# Side-chain changes in a nanobody against an Erwinia RelE/ParE family toxin

The site on this type II toxin-antitoxin system RelE/ParE family toxin from Erwinia posed a mixed chemical problem. Aliphatic and aromatic side chains lay among acidic and basic ones, on helices and an adjoining strand. A binder had to cover the nonpolar surface while accommodating charges of both signs and the strand's backbone.

Target sequence: MTQGKRIKLTPKARDDLKDIFSYGVSHYGEVAADADIDRIFTALDMLKHHEIGQRRAEVGENMFSLVAAEHLLFFRPEYEDILVVRVLHHSRDVKRQQHWF

Starting nanobody (VHH) sequence: QVQLQESGGGLVQAGGSLRLSCAASGNVFTIVAMGWYRQAPGKERELVASIISYTIKNYADSVKGRFTISRDNAKNTVYLQMNSLKPEDTAVYYCAAASLFRLVSLEPEPEDYEYWGQGTQVTVSS

This is the structural model for those sequences.
């Protein structure tokens, strides 16, 4: 069967999502913050169904990224799962920040 | 606090259809996942369908092609359209909801849900 892998979130990725939501509520309001979260989950669902993403060896072995609106999803494919390790604003300079992962 | 209220259950003949509704009230802005579980007498509660945000849907194999989960964004209500019902679909159906803060995967487990409704009985006669 060729169906997609399960998507799981690390504690750091979950904290990233909480921070994105909290920031959005404070600056744009709850409706806009909810919409931002929805766009991120839509991108996560695409990973479940498609083999997409850019290899990111500079931040870790077997690490990939995918654009989700204003953010990048950083993930590591595993046997049965795709492990989302971070959700970071696309402006972040990750080359010198390997410990973020 | 979030409260969940199921409705739409009842008695139906095999082959028939029912539509269940679950309305969420209270502090609903943090709710990102909702789902339907069912429990027949003497059996464990099992997933029927779940929805994350507005588009990410999961179904138990036993209901794929027959049941459809959907969500009305304006009302914080989740629906379960149940078609081609079978006697083995007889159970109490429970609505469940989880916040963004509790979600650990796109295929939530029962322990990921913070809020549960009281349940609605669905009985399918042969």
């Amino acid at each position: 069967m060729t169906q997609g892998k399960r998507i799981k979130l690390t504690p750091k990725a979950r904290d990233d999502l909480k921070d994105i939501f909290s920031y959005g509520v404070s600056h744009y309001g709850e409706v806009a913050a909810d919409a931002d979260i929805d766009r991120i989950f839509t991108a996560l669902d695409m990973l479940k169904h498609h083999e997409i993403g850019q290899r990111r060896a500079e931040v870790g072995e077997n690490m990939f990224s995918l654009v989700a609106a204003e953010h990048l999803l950083f993930f590591r494919p595993e046997y049965e799962d795709i492990l989302v390790v971070r959700v970071l604003h696309h402006s972040r300079d990750v080359k010198r920040q390997q410990h973020w992962f | 606090q979030v409260q969940l209220q199921e409705s739409g259950g009842g008695l139906v003949q095999a082959g028939g259809s029912l539509r269940l509704s679950c309305a969420a009230s209270g502090n609903v802005f943090t709710i990102v996942a909702m789902g339907w579980y069912r429990q027949a007498p003497g059996k464990e509660r099992e997933l029927v369908a779940s929805i994350i945000s507005y588009t990410i849907k999961n179904y138990a194999d036993s209901v794929k092609g027959r049941f459809t989960i959907s969500r009305d964004n304006a009302k914080n209500t989740v629906y379960l359209q149940m078609n081609s019902l079978k006697p083995e679909d007889t159970a109490v159906y429970y609505c469940a909801a989880a916040s963004l803060f509790r979600l650990v995967s796109l295929e939530p487990e029962p322990e990921d849900y913070e809020y549960w409704g009281q349940g609605t009985q669905v009985t399918v006669s042969s």

All structures and outcomes were computed, and none of these nanobodies was made or assayed. Residues are numbered sequentially along each chain, not by an antibody scheme.

In the starting model, the nanobody's V32, I52, I56, L100, L103 and L106 surrounded target F41. The backbone of its CDR3 loop was hydrogen-bonded to target I7 and L9. Every change below was made in the nanobody and judged against the baseline, the best design up to that point.

## F29L+P108L

F29L+P108L left the modelled interface essentially unchanged. In CDR1, leucine kept the phenylalanine's contact with target E30 and also reached target F21. CDR3 position 108 had no consistent partner either way, and nanobody N58 lost its hydrogen bond to target K48. The starting design remained the baseline.

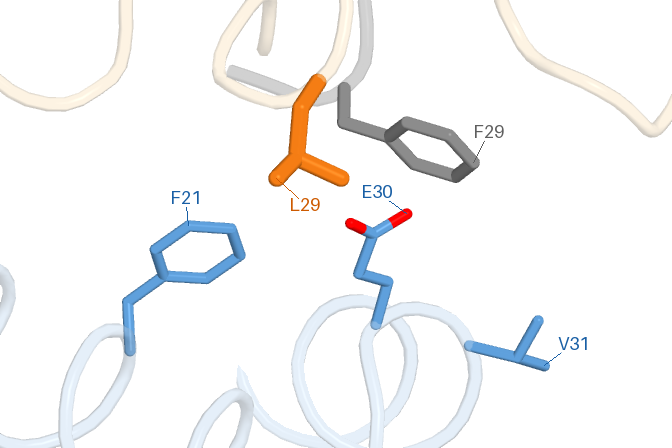
F29L beside target F21, E30 and V31, with the old side chain in gray, the new one in orange and target residues in blue. These views use one predicted model apiece and draw its polar contacts as dashes; only those that persist from model to model count as bonds in the text.

## L100N+L106F

With L100N+L106F, the modelled interface deteriorated sharply. In CDR3, L100 had lain against target L17, F21, I37 and F41, and L106 against target I7, F41 and L44. The variant could not be placed reliably, so its contacts were unknown. A polar amide on a nonpolar patch or a bulky ring in place of leucine could each have been responsible.

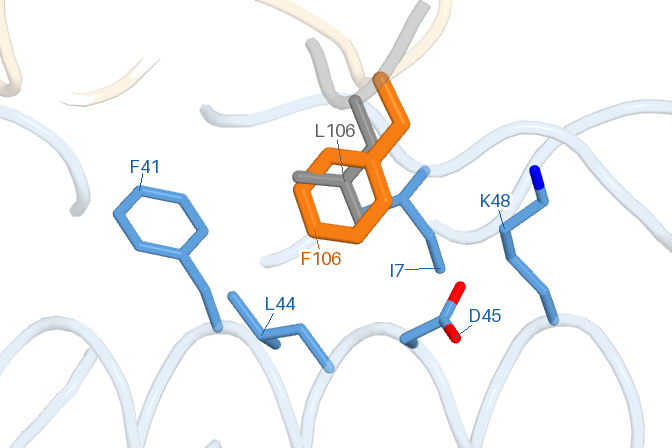
L106F with target I7, F41, L44, D45 and K48.

## L100I

L100I made no appreciable difference to the modelled interface and was not kept. Isoleucine retained target F21 and F41 but lost L17 and I37. Elsewhere, the nanobody's framework K75 gained salt bridges to target D34 and D38, while its N58 and S105 lost contacts. An isomer of leucine appeared to be tolerated despite covering less of the patch.

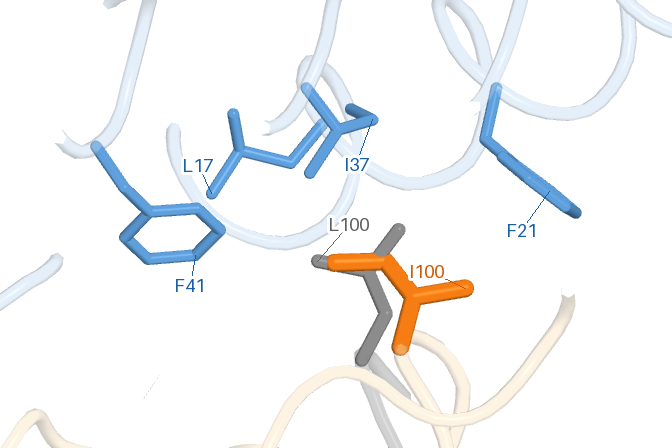
L100I with target L17, F21, I37 and F41.

## I52K+E107D

A large deterioration of the modelled interface followed I52K+E107D. In CDR2, an isoleucine touching target F41 became a lysine near target K48, where like charges probably repelled. The shorter D107 in CDR3 kept the salt bridge to K48 but exchanged the one to target R6 for a backbone hydrogen bond. Nanobody L100 also left F41, and S53 and N58 lost hydrogen bonds. Neither change could be blamed alone.

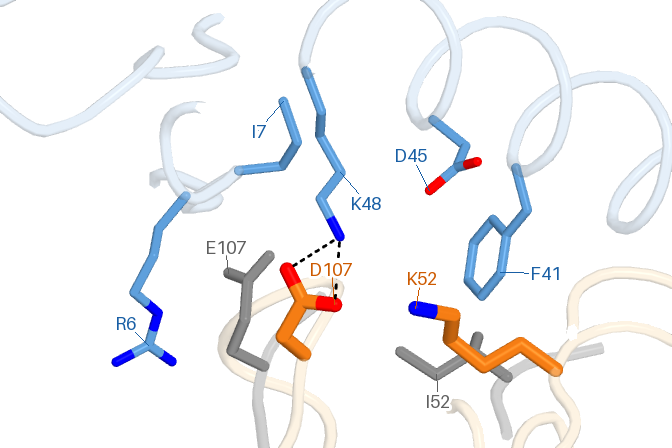
E107D and I52K with target R6, I7, F41, D45 and K48.

## F101G

F101G improved the modelled interface and became the baseline. The CDR3 phenylalanine had rested against target K18, whereas glycine only grazed target R14 and K18. The contacts did not explain the gain. Removing a ring from a charged surface, or freeing the backbone, may have let the loop settle more easily.

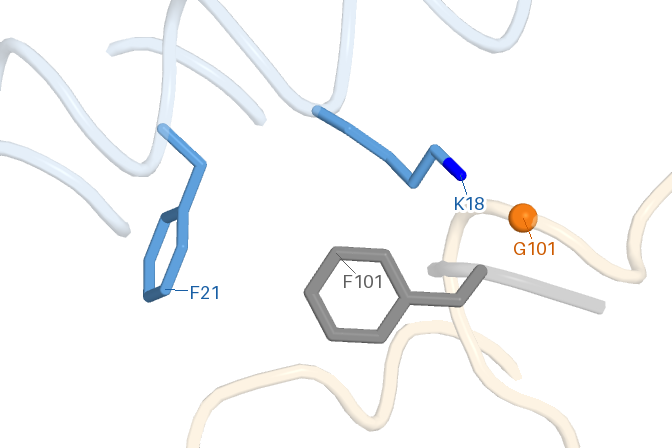
F101G with target K18 and F21.

## T55S+L103F

The modelled interface deteriorated with T55S+L103F. CDR2 position 55 remained at the fringe of target D38 and T42. In CDR3, phenylalanine kept the leucine's contact with target F41 and added target L9, while nanobody L106 reached target D45. The ring may have crowded the loop, although these added contacts did not establish a cause.

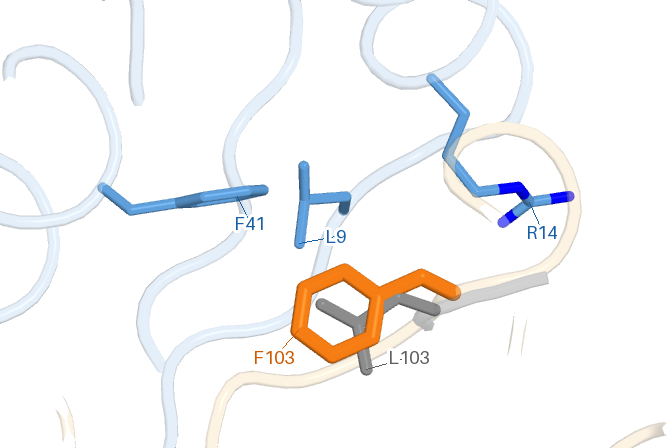
L103F with target L9, R14 and F41.

## Y54V

After Y54V, the modelled interface was about the same, and the baseline stood. The CDR2 tyrosine had leaned on target D38, which the shorter valine scarcely reached. Contact between this ring and the acidic side chain therefore seemed to contribute little.

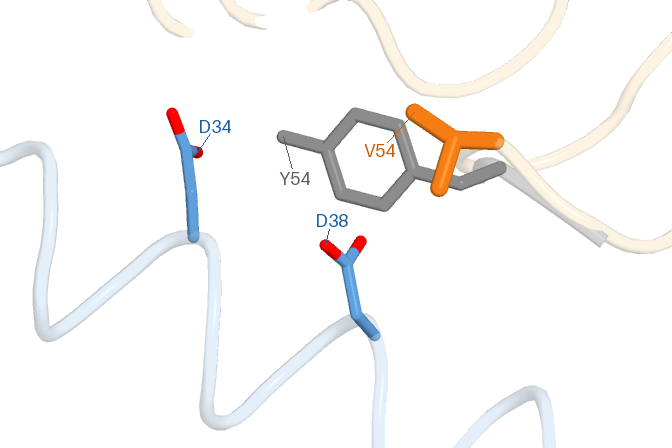
Y54V with target D34 and D38.

## T30S+E109F

T30S+E109F neither improved nor weakened the modelled interface and was set aside. Serine in CDR1 brushed target F21, where threonine had lacked a stable partner. In CDR3, phenylalanine lay against target R6, which glutamate had only skimmed. Nanobody S105 traded contact with target K8 for a hydrogen bond to the target I7 backbone. Aromatic rings can stack with arginine, but no net benefit emerged.

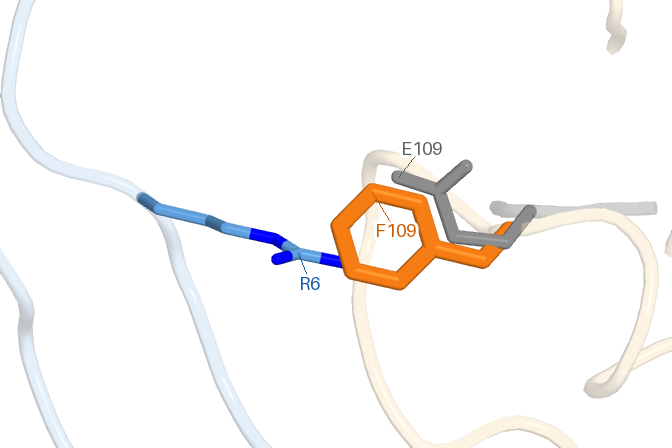
E109F with target R6.

## S53P+Y54S

The modelled interface held steady with S53P+Y54S, as did the baseline. Proline gave up the CDR2 serine's hydrogen bond to target D38 but touched both D38 and target F41. S54 made only marginal contact with D38. The hydrogen bond appeared dispensable, perhaps because nonpolar contact replaced it.

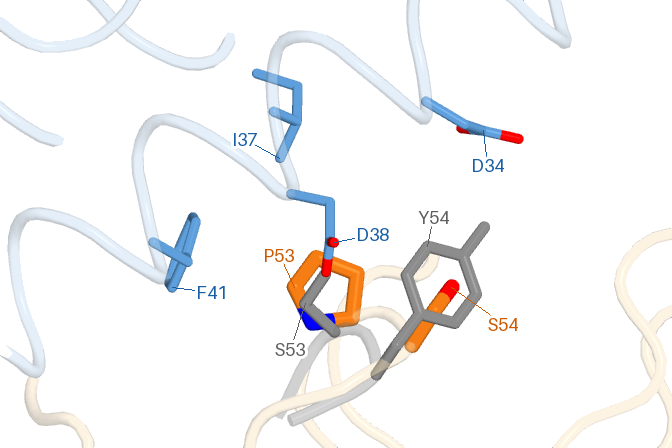
S53P and Y54S with target D34, I37, D38 and F41.

## L103I

L103I had no clear effect on the modelled interface and was not adopted. Both side chains met target F41, suggesting that this CDR3 position accepted either branching pattern in an aliphatic residue of this size.

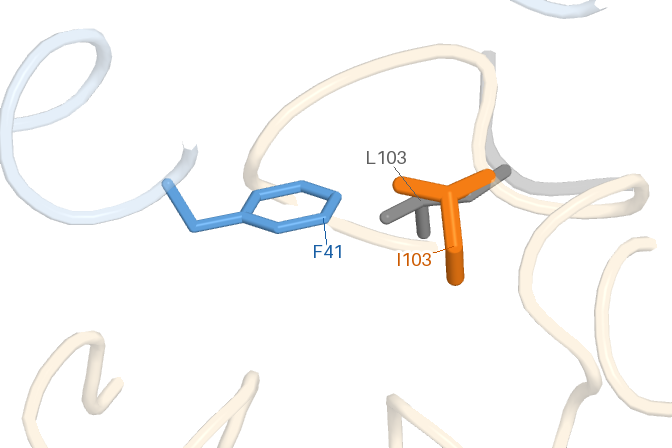
L103I with target F41.

## I56L+L100Q

I56L+L100Q caused the modelled interface to deteriorate markedly. CDR2 position 56 kept its contacts with target F41 and D45. L100, which in this baseline touched target L17, K18, I37 and F41, became a glutamine only loosely associated with L17, K18 and F21. Nanobody V104 also lost target R14. A polar amide on the nonpolar patch was the likelier cause, though it was not tested alone.

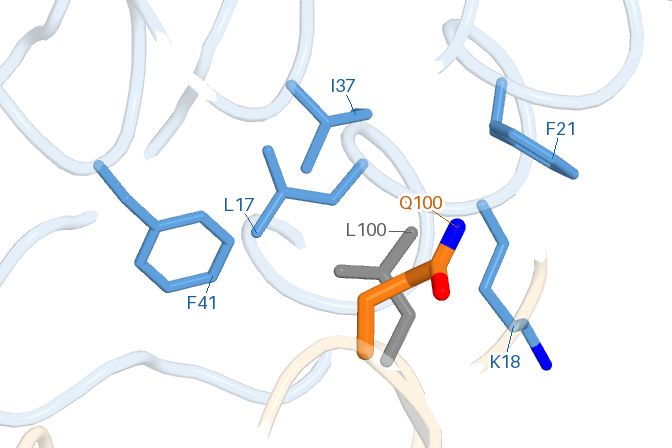
L100Q with target L17, K18, F21, I37 and F41.

## G101E+L106Y

The modelled interface deteriorated severely with G101E+L106Y. No dependable binding arrangement was obtained. Tyrosine may have been too large for the space L106 had filled among target I7, F41 and L44. Glutamate could in principle have paired with target R14 or K18, but it also removed the glycine's flexibility.

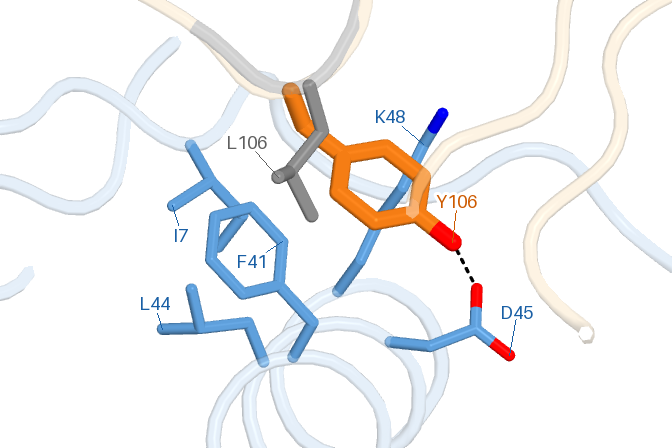
L106Y with target I7, F41, L44, D45 and K48.

## I52W+L106F

For I52W+L106F, the deterioration of the modelled interface was large. W52 still touched target F41, and F106 still touched target I7, F41 and L44, but the backbone hydrogen bond from position 106 to I7 was gone. Nanobody L100 lost target I37 and F41, despite new contacts at S53 and L103. The enlarged side chains plausibly pushed CDR3 out of position.

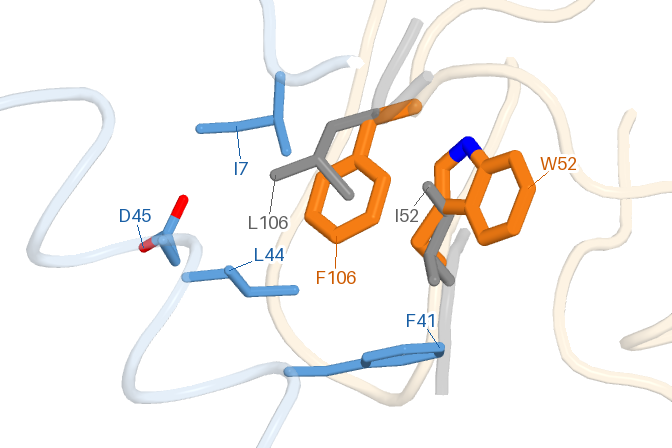
L106F and I52W with target I7, F41, L44 and D45.

## V32L+S53N

With V32L+S53N, the modelled interface deteriorated. Leucine in CDR1 preserved the valine's contact with target F41, and asparagine added a hydrogen bond to target D34 while keeping that to D38. The contacts offered no explanation, although the larger leucine may have fitted less well beside F41.

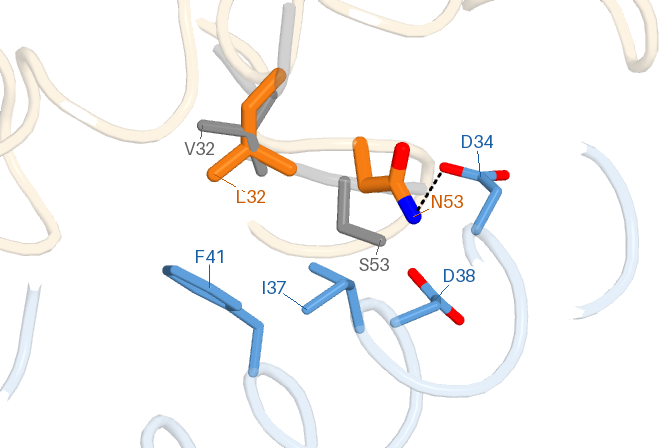
S53N and V32L with target D34, I37, D38 and F41.

## L106P

L106P alone made the modelled interface deteriorate greatly. Proline still touched target I7 but lost F41, L44 and the backbone hydrogen bond to I7. Nanobody V32 also left F41, and new contacts at T55, I56 and E107 did not compensate. Proline lacks both a backbone NH and leucine's reach, which probably undermined strand pairing and nonpolar burial together.

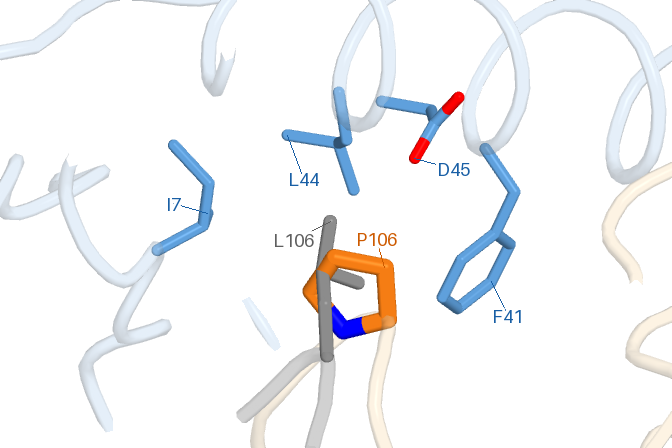
L106P with target I7, F41, L44 and D45.

## Y54K+V104A

Y54K+V104A improved the modelled interface, and both changes entered the baseline. K54 only grazed target D38, where tyrosine had made fuller contact. A104 in CDR3 kept the backbone hydrogen bond to target L9 but lost the valine's contact with target R14. No new contact accounted for the gain. Positive charge near an acidic surface or reduced bulk beside the strand could have helped.

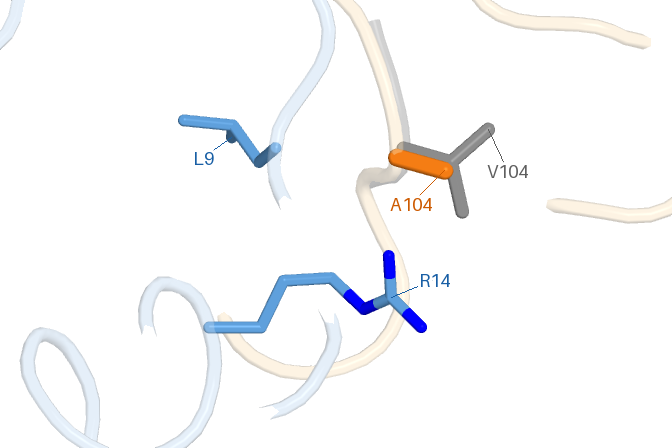
V104A with target L9 and R14.

## F29Y+L103I

F29Y+L103I left the modelled interface much as it was and was not carried forward. Tyrosine met target E30 as phenylalanine had, and I103 stayed against target F41. Nanobody A104 and L106 gained contacts with target R14 and K48, respectively. These conservative changes appeared to be tolerated without adding anything useful.

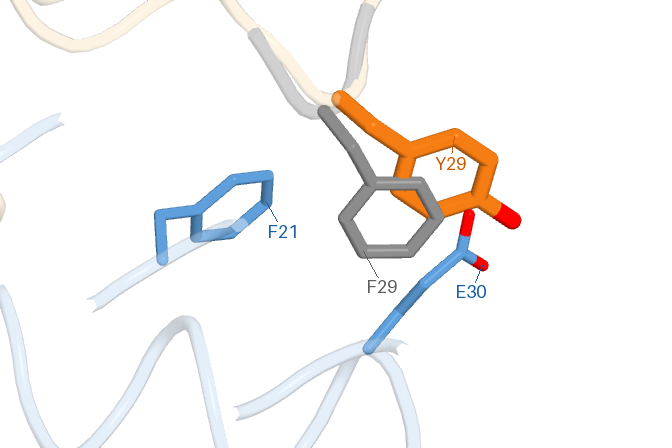
F29Y with target F21 and E30.

## S53L+S105K

Deterioration of the modelled interface accompanied S53L+S105K. Leucine replaced the serine's hydrogen bond to target D38 with contacts to target I37, D38 and F41, and nanobody K75 lost its salt bridges to target D34 and D38. In CDR3, K105 lay against target K8, as serine had. Leaving the acids without partners or bringing lysines together could each have been costly.

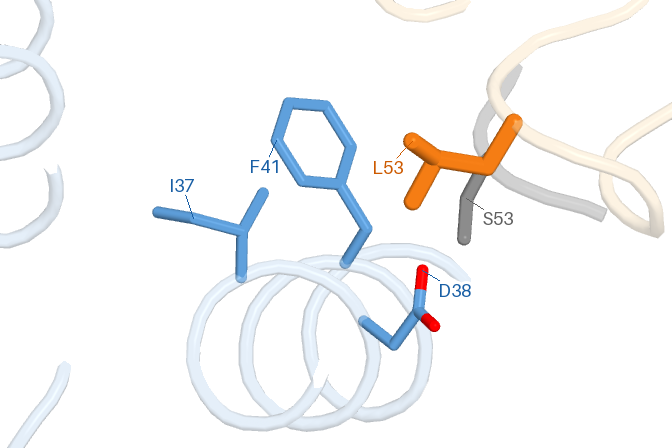
S53L with target I37, D38 and F41.

## F29L+S53K

The modelled interface improved with F29L+S53K, which became the baseline. L29 added target F21 to its contact with E30, and nanobody T30 also reached F21. In place of the serine's hydrogen bond, K53 formed salt bridges to target D34 and D38 and lay along I37, D38 and F41. Lysine's hydrocarbon stem and charged tip seemed well matched to this mixed surface. F29L had appeared earlier in a neutral pair, which pointed to S53K without isolating it.

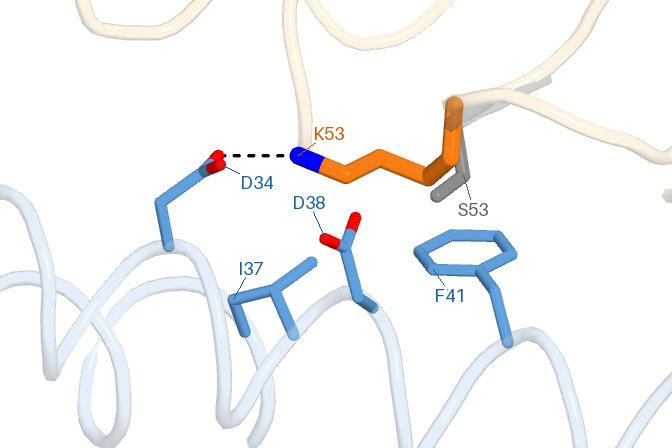
S53K with target D34, I37, D38 and F41.

## The resulting design and what the site favored

The best design overall carried F29L+S53K+Y54K+F101G+V104A. Its interface was predicted with confidence and was greatly improved over that of the starting model.

Final nanobody sequence: QVQLQESGGGLVQAGGSLRLSCAASGNVLTIVAMGWYRQAPGKERELVASIIKKTIKNYADSVKGRFTISRDNAKNTVYLQMNSLKPEDTAVYYCAAASLGRLASLEPEPEDYEYWGQGTQVTVSS

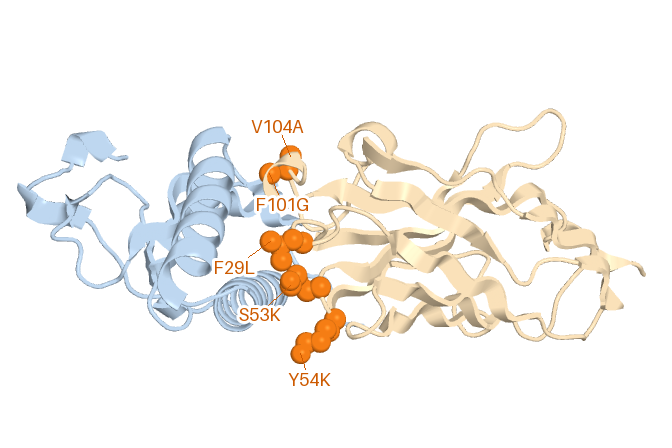
The whole final complex, with the target in pale blue, the nanobody in pale orange and side chains that differ from the start as orange spheres.

The predictions favored medium-sized aliphatic side chains around target F41, supplied by nanobody V32, I52, I56, L100, L103 and L106. Isoleucine was tolerated at positions 100 and 103. Leucine at 106 occupied the space among target I7, F41 and L44, while the nanobody backbone at 104 and 106 paired with target L9 and I7.

Around this core, the models favored lysine at nanobody position 53 for target D34 and D38, and retained E107 opposite target K48. Glycine was preferred to phenylalanine at 101. L29, K54 and A104 each arrived in a favorable pair, so their separate contributions remained uncertain.

The predictions argued most directly against proline at nanobody position 106. Variants with aromatic residues at 52, 103 or 106, polar amides at 100, or lysines facing target K8 or K48 also fared worse, although always alongside another change. Additional contacts were not reliably beneficial, and the favored designs preserved the nonpolar core and strand pairing while complementing the charges at their edges.